Side-chain swaps in a minibinder against a DUF4384 protein

The target is a DUF4384 domain-containing protein from Empedobacter brevis.

Target sequence: MKKFIINSAIFLGNLAAFGQTADTIHLAEINMKPFEKNKMFIENKGRLSQVRVHSASSIATSVLLKKDVLLRGIEFYFGSTDVQLCDEFVSRLLIFDENFLRIIPDNDIYYTIDASLGQKKIFNVEPYNLKLEKNKRYYIGLRFEPSKHCKQFIFQAVNHKNMKTIIDTYISTSTPQNTYNDVGIRYKLYYK

Starting binder sequence: MTLEQRVRILTFRFYDEQKKLFLEEVKKAIGGDDPEILEKYDFKFDEAFLENYDEIYEKVKKMQ

Computed backbone of the complex, before any changes:
Amino acid sequence: MKKFIINSAIFLGNLAAFGQTADTIHLAEINMKPFEKNKMFIENKGRLSQVRVHSASSIATSVLLKKDVLLRGIEFYFGSTDVQLCDEFVSRLLIFDENFLRIIPDNDIYYTIDASLGQKKIFNVEPYNLKLEKNKRYYIGLRFEPSKHCKQFIFQAVNHKNMKTIIDTYISTSTPQNTYNDVGIRYKLYYK
Amino acid sequence: MTLEQRVRILTFRFYDEQKKLFLEEVKKAIGGDDPEILEKYDFKFDEAFLENYDEIYEKVKKMQ
Repeated sequence: MKKFIINSAIFLGNLAAFGQTADTIHLAEINMKPFEKNKMFIENKGRLSQVRVHSASSIATSVLLKKDVLLRGIEFYFGSTDVQLCDEFVSRLLIFDENFLRIIPDNDIYYTIDASLGQKKIFNVEPYNLKLEKNKRYYIGLRFEPSKHCKQFIFQAVNHKNMKTIIDTYISTSTPQNTYNDVGIRYKLYYK
Repeated sequence: MTLEQRVRILTFRFYDEQKKLFLEEVKKAIGGDDPEILEKYDFKFDEAFLENYDEIYEKVKKMQ
């Protein structure tokens, strides 16, 4: 049986190869341009609650649409407890179809999130021309950087039957991990 | 975008790429996708990465 060895020499050796390819990879800097809110949005409703997410993990909430939309923006809300657990994270926007296939590249959208009390964040996705189909289930969420300083992060959530949320270090295409029923990340989806 | 933000993002991309490759090697060695085994190695990867984070970060920064 082979041992799986992870140490600094392996990371540093692999980092040299990463540097070779990273020079040819343009960060798709989809900078947060001021987002123009409108009245065309869909939001989940229910009893307000909170969910806690560990660093280096992912969280995604199911969305079922009753009409075809062109997605413009995703708004998430952050909460806090009496104890401030983390005030800033680098994250990657996640959007999956019902088979957990990514419909937006992970490496193209990174955001610094201020997790202080009462903050909300709108992720502008207009450049990706994302068409979400009626009666298909999608998952929206965030993947968080590994951090030795910020161990946990808090989202505002809603509790309502038929909601599904996945918290996992990865969200696979074939096997859902750590699925939670009847809770969802609180969101607004702006569309046109 | 600040230099610090760029280096954090690139370090995060390196983390994701390395973890994906590592877990694929685990899958090959065990002949499947046993979620208990994958979760164990997922955690071991994160431990090792975070233990070496500062050194990795600084090397990514020098590449900029």

The structures and binding effects described here may be plausible, but all are computed and none is measured.

1. With the starting binder as the baseline, what does N52Q in helix 2 do? Computed binding goes down sharply. The binder's N52 rests against the target's S8 and F11, whereas the variant cannot be placed on the target with confidence. Glutamine keeps the amide and adds one methylene, so the extra length may be hard to accommodate here. The baseline keeps N52.

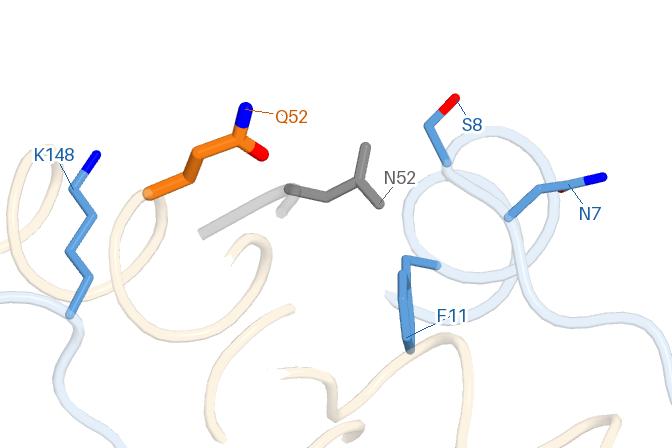
N52Q is overlaid on the earlier design's pose, with the old side chain in gray, the new one in orange and target residues N7, S8, F11 and K148 in blue. These views use one predicted model apiece and draw its polar contacts as dashes; some don't hold up in repeat predictions, and the text doesn't count them.

2. How does the starting binder respond to K19L in helix 1? It is predicted to bind much more weakly. The binder's K19 lies near the target's R143, another positive charge. Leucine would remove that repulsion, yet this variant has no reliable bound model, and the contacts do not explain the loss. The baseline is unchanged at this step.

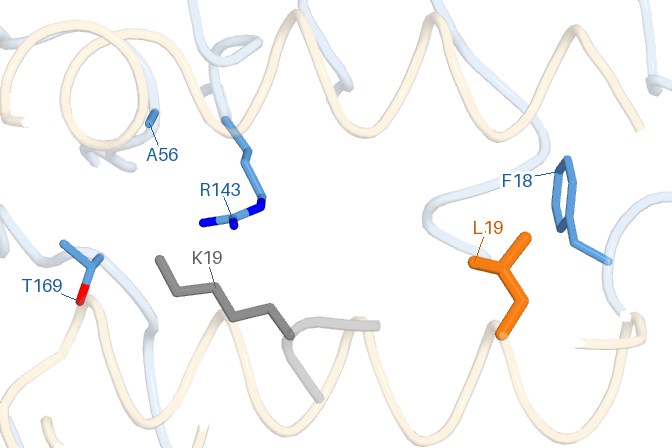
K19L is overlaid on the earlier design's pose, among target residues F18, A56, R143 and T169.

3. What follows from reversing a charge in helix 2 with D46K? The swap is computed to be favorable. The binder's D46 only grazes the target's A56, while K46 settles against it, and the binder's Y15 gains a contact with the same alanine. Lysine's longer hydrocarbon stem probably reaches a surface that aspartate covers poorly, although the change of charge could also contribute. D46K joins the baseline.

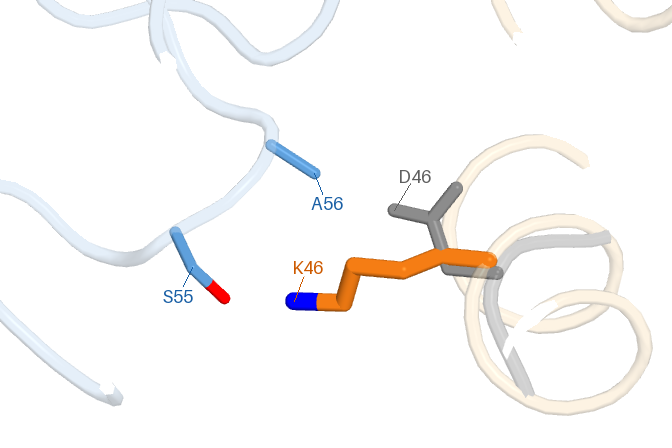
D46K is shown beside target residues S55 and A56.

4. Does K20R, which trades one positive side chain for another in helix 1, make a difference? Computed binding stays about the same. Neither lysine nor arginine holds a steady contact with the target at this step, which may be why the exchange matters so little. Nearby, the binder's L23 comes to touch the target's Y170, with no evident benefit. The baseline retains K20.

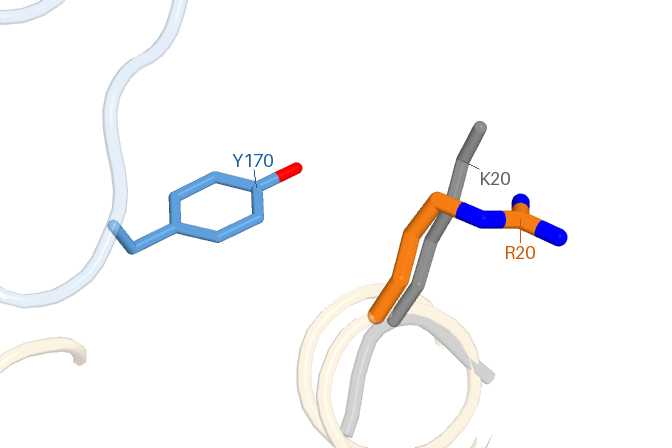
K20R is shown with the target's Y170.

5. What happens when A48L enlarges a nonpolar side chain in helix 2? The variant is predicted to bind about as tightly as the baseline. The binder's A48 lies against the target's I6 and F11, and leucine keeps both while also reaching N7. The binder's L23 and E25 pick up contacts with the target's Y170 and F4, respectively, but its N52 loses touch with the target's S8 and F11. These gains and losses may cancel. The swap is not carried forward.

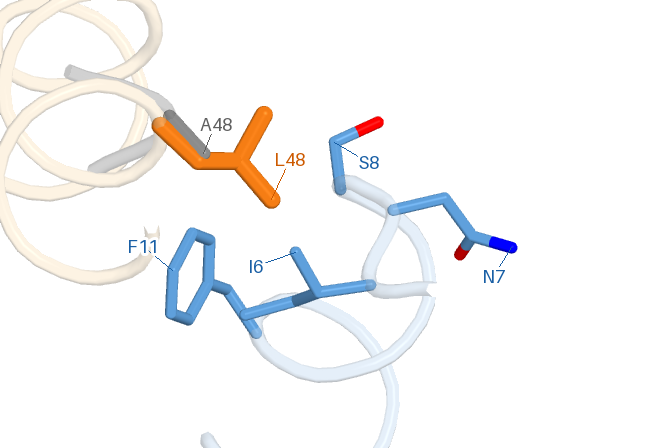
A48L appears among target residues I6, N7, S8 and F11.

6. How does R8F, near the start of helix 1, fare? It is computed to be strongly unfavorable. The binder's R8 forms salt bridges with the target's E88 and E145, and with phenylalanine there the bound arrangement becomes uncertain. An uncharged ring cannot pair with carboxylates as arginine does, so the loss of those bridges is the likely cause. R8 stays.

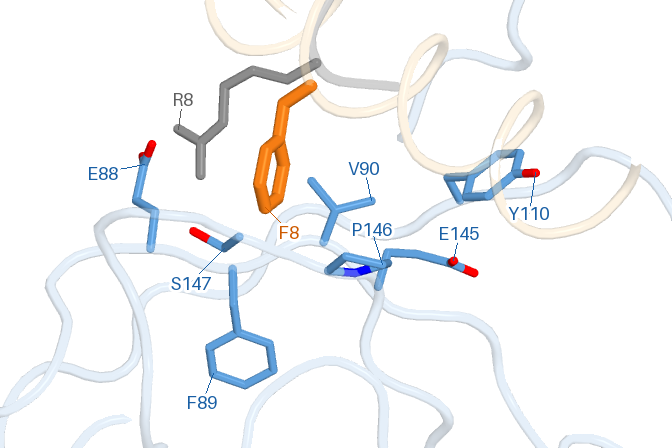
R8F is shown with nearby target residues, including E88, V90, Y110 and E145.

7. What is the effect of L50W in helix 2? Computed binding goes down by a wide margin. The binder's L50 fits against the target's P146, S147 and K148, but the tryptophan variant yields no trustworthy complex from which to read new contacts. Both side chains are hydrophobic, which suggests that the trouble is the size or shape of the rigid indole against this target loop. The baseline keeps its leucine.

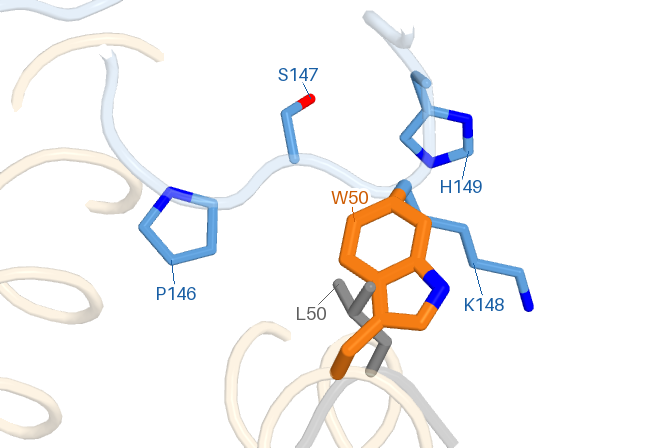
L50W is shown next to target residues P146, S147, K148 and H149.

8. What comes of trimming an acidic side chain in helix 2 with D42A? The variant is predicted to bind more tightly. The binder's D42 touches the target's T169, and alanine touches both T169 and Y170. The binder's L23 also meets the target's Y170, and its P35 meets the target's T175, although its E39 now lies near the like charge of the target's D168. A small, neutral side chain may let this target loop nestle closer without the cost of stripping water from a carboxylate. The baseline becomes D42A/D46K.

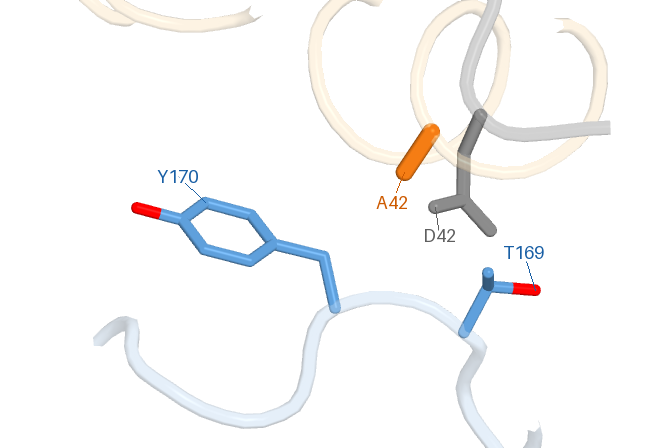
D42A is shown with target residues T169 and Y170.

9. Does the charge reversal K59D, late in helix 2, change the picture? Computed binding is essentially unchanged. The binder's K59 leans on the target's L12 and L15, and aspartate touches the same two leucines. Neither side chain has a charged partner on the target, so the sign of the charge seems to matter little here. The swap is set aside.

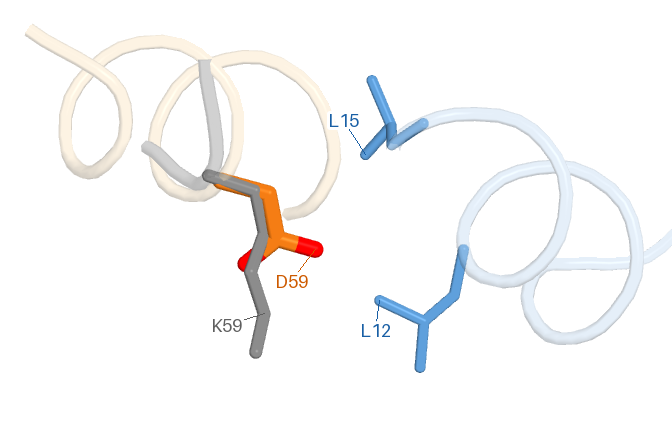
K59D appears beside target residues L12 and L15.

10. Which way does E39I in helix 2 move the prediction? The variant is predicted to bind more weakly. The binder's E39 sits near the negative charge of the target's D168, but it also fits against D168, T169 and Q177, and forms hydrogen bonds to the side chain of T169 and the backbone of T169 and Y170. Isoleucine merely brushes T169 and Q177. The binder's A42 and K46 also lose the target's T169, and its Y53 loses the target's S147, while its M63 gains the target's G19. The hydrogen bonds and snug fit apparently outweigh the repulsion, and E39 remains.

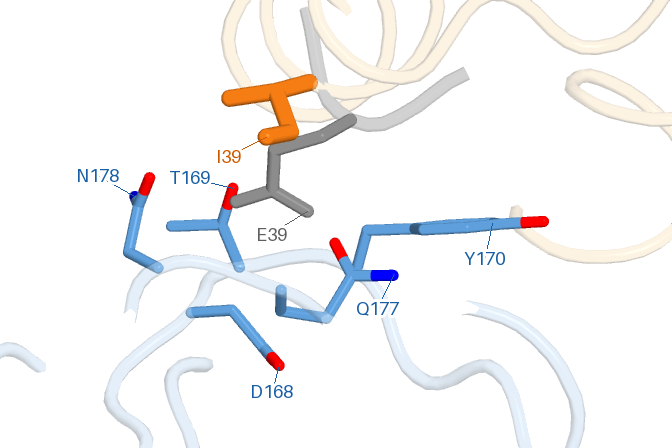
E39I is shown among target residues D168, T169, Y170, Q177 and N178.

11. What does Y41M do by replacing a ring in helix 2 with a flexible chain? The swap is computed to be roughly neutral. Tyrosine and methionine both lie against the target's F4, suggesting that either supplies enough nonpolar surface. Elsewhere, the binder's M63 gains a contact with the target's G19, while the target's H149 loses a contact with the binder's Y53 and a hydrogen bond with the binder's D54. The baseline keeps Y41.

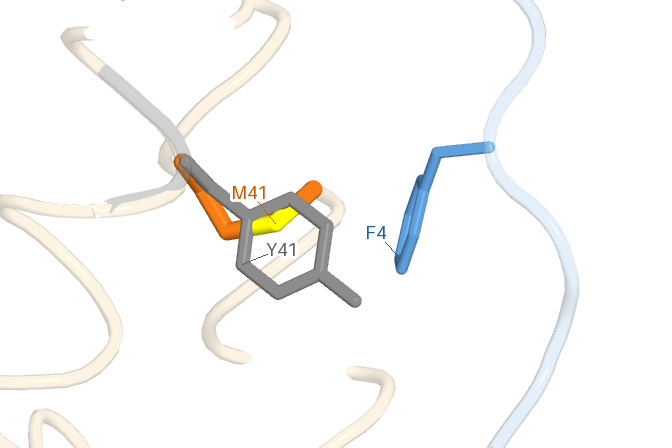
Y41M is shown beside the target's F4.

12. How does the design take F49N, in the middle of helix 2? It is predicted to bind far more weakly. The binder's F49 touches both F11 on a target helix and P146 on a target loop, and the asparagine variant has no dependable placement on the target. A short, polar amide probably cannot fill the space between these two nonpolar partners as the ring does. F49 is retained.

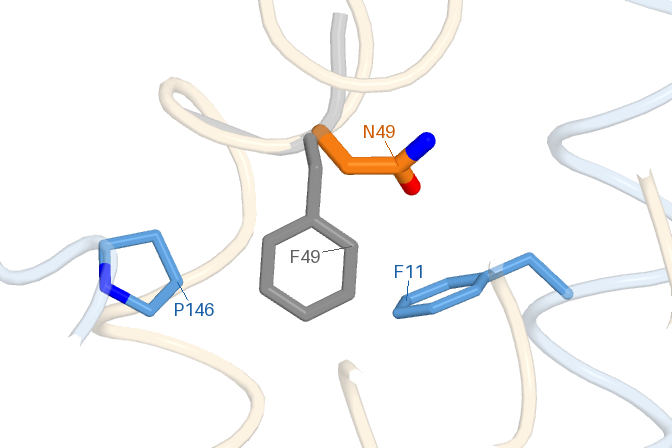
F49N appears with target residues F11 and P146.

13. What results from R13K in helix 1? Computed binding holds about level. The binder's R13 touches the target's F18, donates a hydrogen bond to the backbone of T21 and forms a salt bridge with D108. Lysine gives up the hydrogen bond, but keeps the F18 contact and the salt bridge, and lies against the target's I25 and D108. Preserving the positive charge may be enough. The baseline continues with R13.

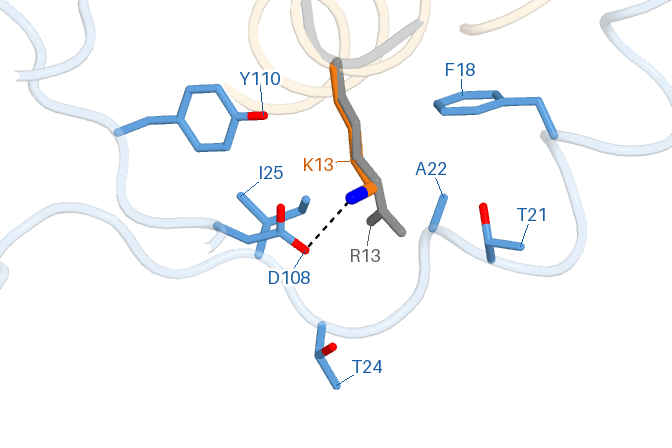
R13K is shown with nearby target residues, including F18, T21, I25 and D108.

14. What does K19L in helix 1 do when the baseline carries D42A/D46K? Computed binding goes up. Here the binder's K19 forms a hydrogen bond to the backbone of the target's T169, but still sits near the positive R143. Leucine sheds both interactions and rests on the target's Y170. The binder's D16 gains close contact with the target's R143, and its K20 forms a salt bridge with the target's D106 while nearing the positive R102. Meanwhile, the binder's L38 and A42 lose their contacts with the target's Y170, and its E39 loses a hydrogen bond to that residue's backbone. The same swap is computed to be strongly unfavorable in step 2, so leucine may help only when Y170 is already within reach, though the roles of D42A and D46K in this are not separated. K19L enters the baseline.

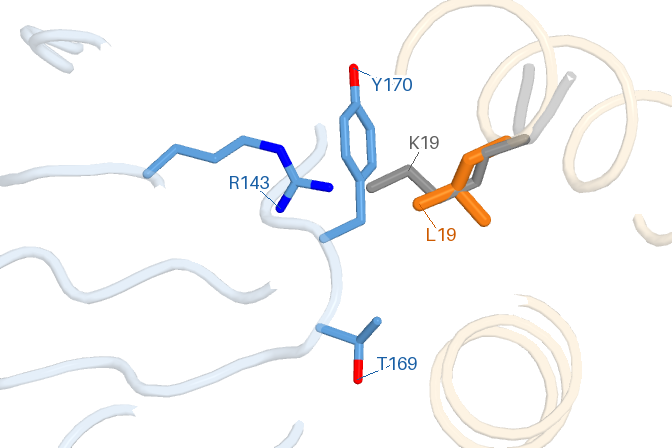
K19L is shown with target residues R143, T169 and Y170.

15. Does adding a hydroxyl with F43Y in helix 2 matter? Predicted binding is about the same as before. Both rings make only glancing contact with the target's T169, and the hydroxyl appears to find no partner on the target. The baseline keeps F43.

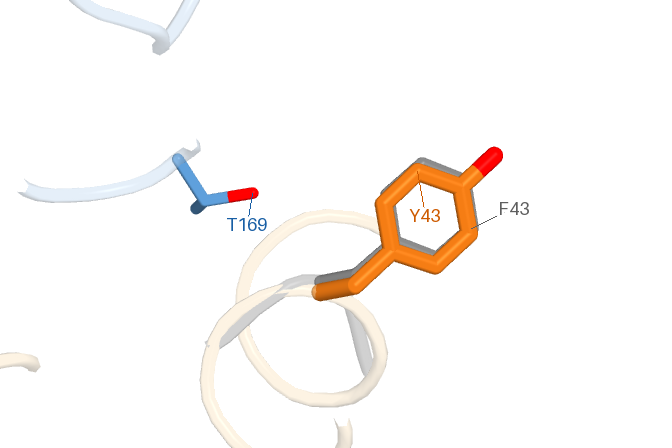
F43Y appears near the target's T169.

The best design of the series is K19L/D42A/D46K, which is predicted to bind far more tightly than the starting binder and has a confidently modelled interface.

Final binder sequence: MTLEQRVRILTFRFYDEQLKLFLEEVKKAIGGDDPEILEKYAFKFKEAFLENYDEIYEKVKKMQ

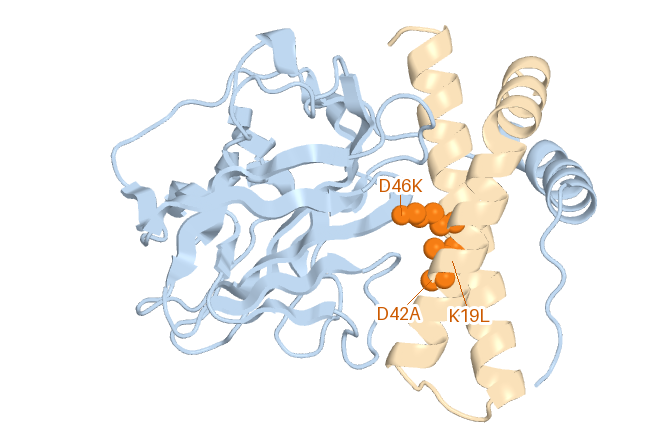
The whole final complex is shown with the target in pale blue, the binder in pale orange and the side chains changed by K19L/D42A/D46K as orange spheres.

Against this target, the predictions favor a well-fitted nonpolar core flanked by matched charges. In helix 2, binder position 49 suits a large hydrophobic ring between the target's F11 and P146, position 50 suits leucine, and position 52 suits the short amide of asparagine. In helix 1, position 8 suits a positive side chain facing the target's E88 and E145. The models also spread the binder's F12 across a broad target patch that includes V90, Y110 and F144, and pair the binder's D16 with the target's R92 and R143, though no step tests either position.

Around the target's T169 and Y170, the predictions favor small, neutral alanine at binder position 42 and hydrogen-bonding glutamate at 39. They favor lysine at 46, which in the final model touches the target's A56 and T169 and forms hydrogen bonds with S57 and the backbone of S55. Leucine is favored at binder position 19 with A42 and K46 in place. Binder positions 20, 41, 43, 48, 59 and 13 each tolerate the one alternative tried, with no predicted gain.

The predictions argue against tryptophan at binder position 50, a longer amide at 52, a small polar residue at 49, and nonpolar replacements for R8 or E39. A nearby like charge is not reason enough to remove a residue, because the computed effect also depends on its other contacts and on the rest of the binder.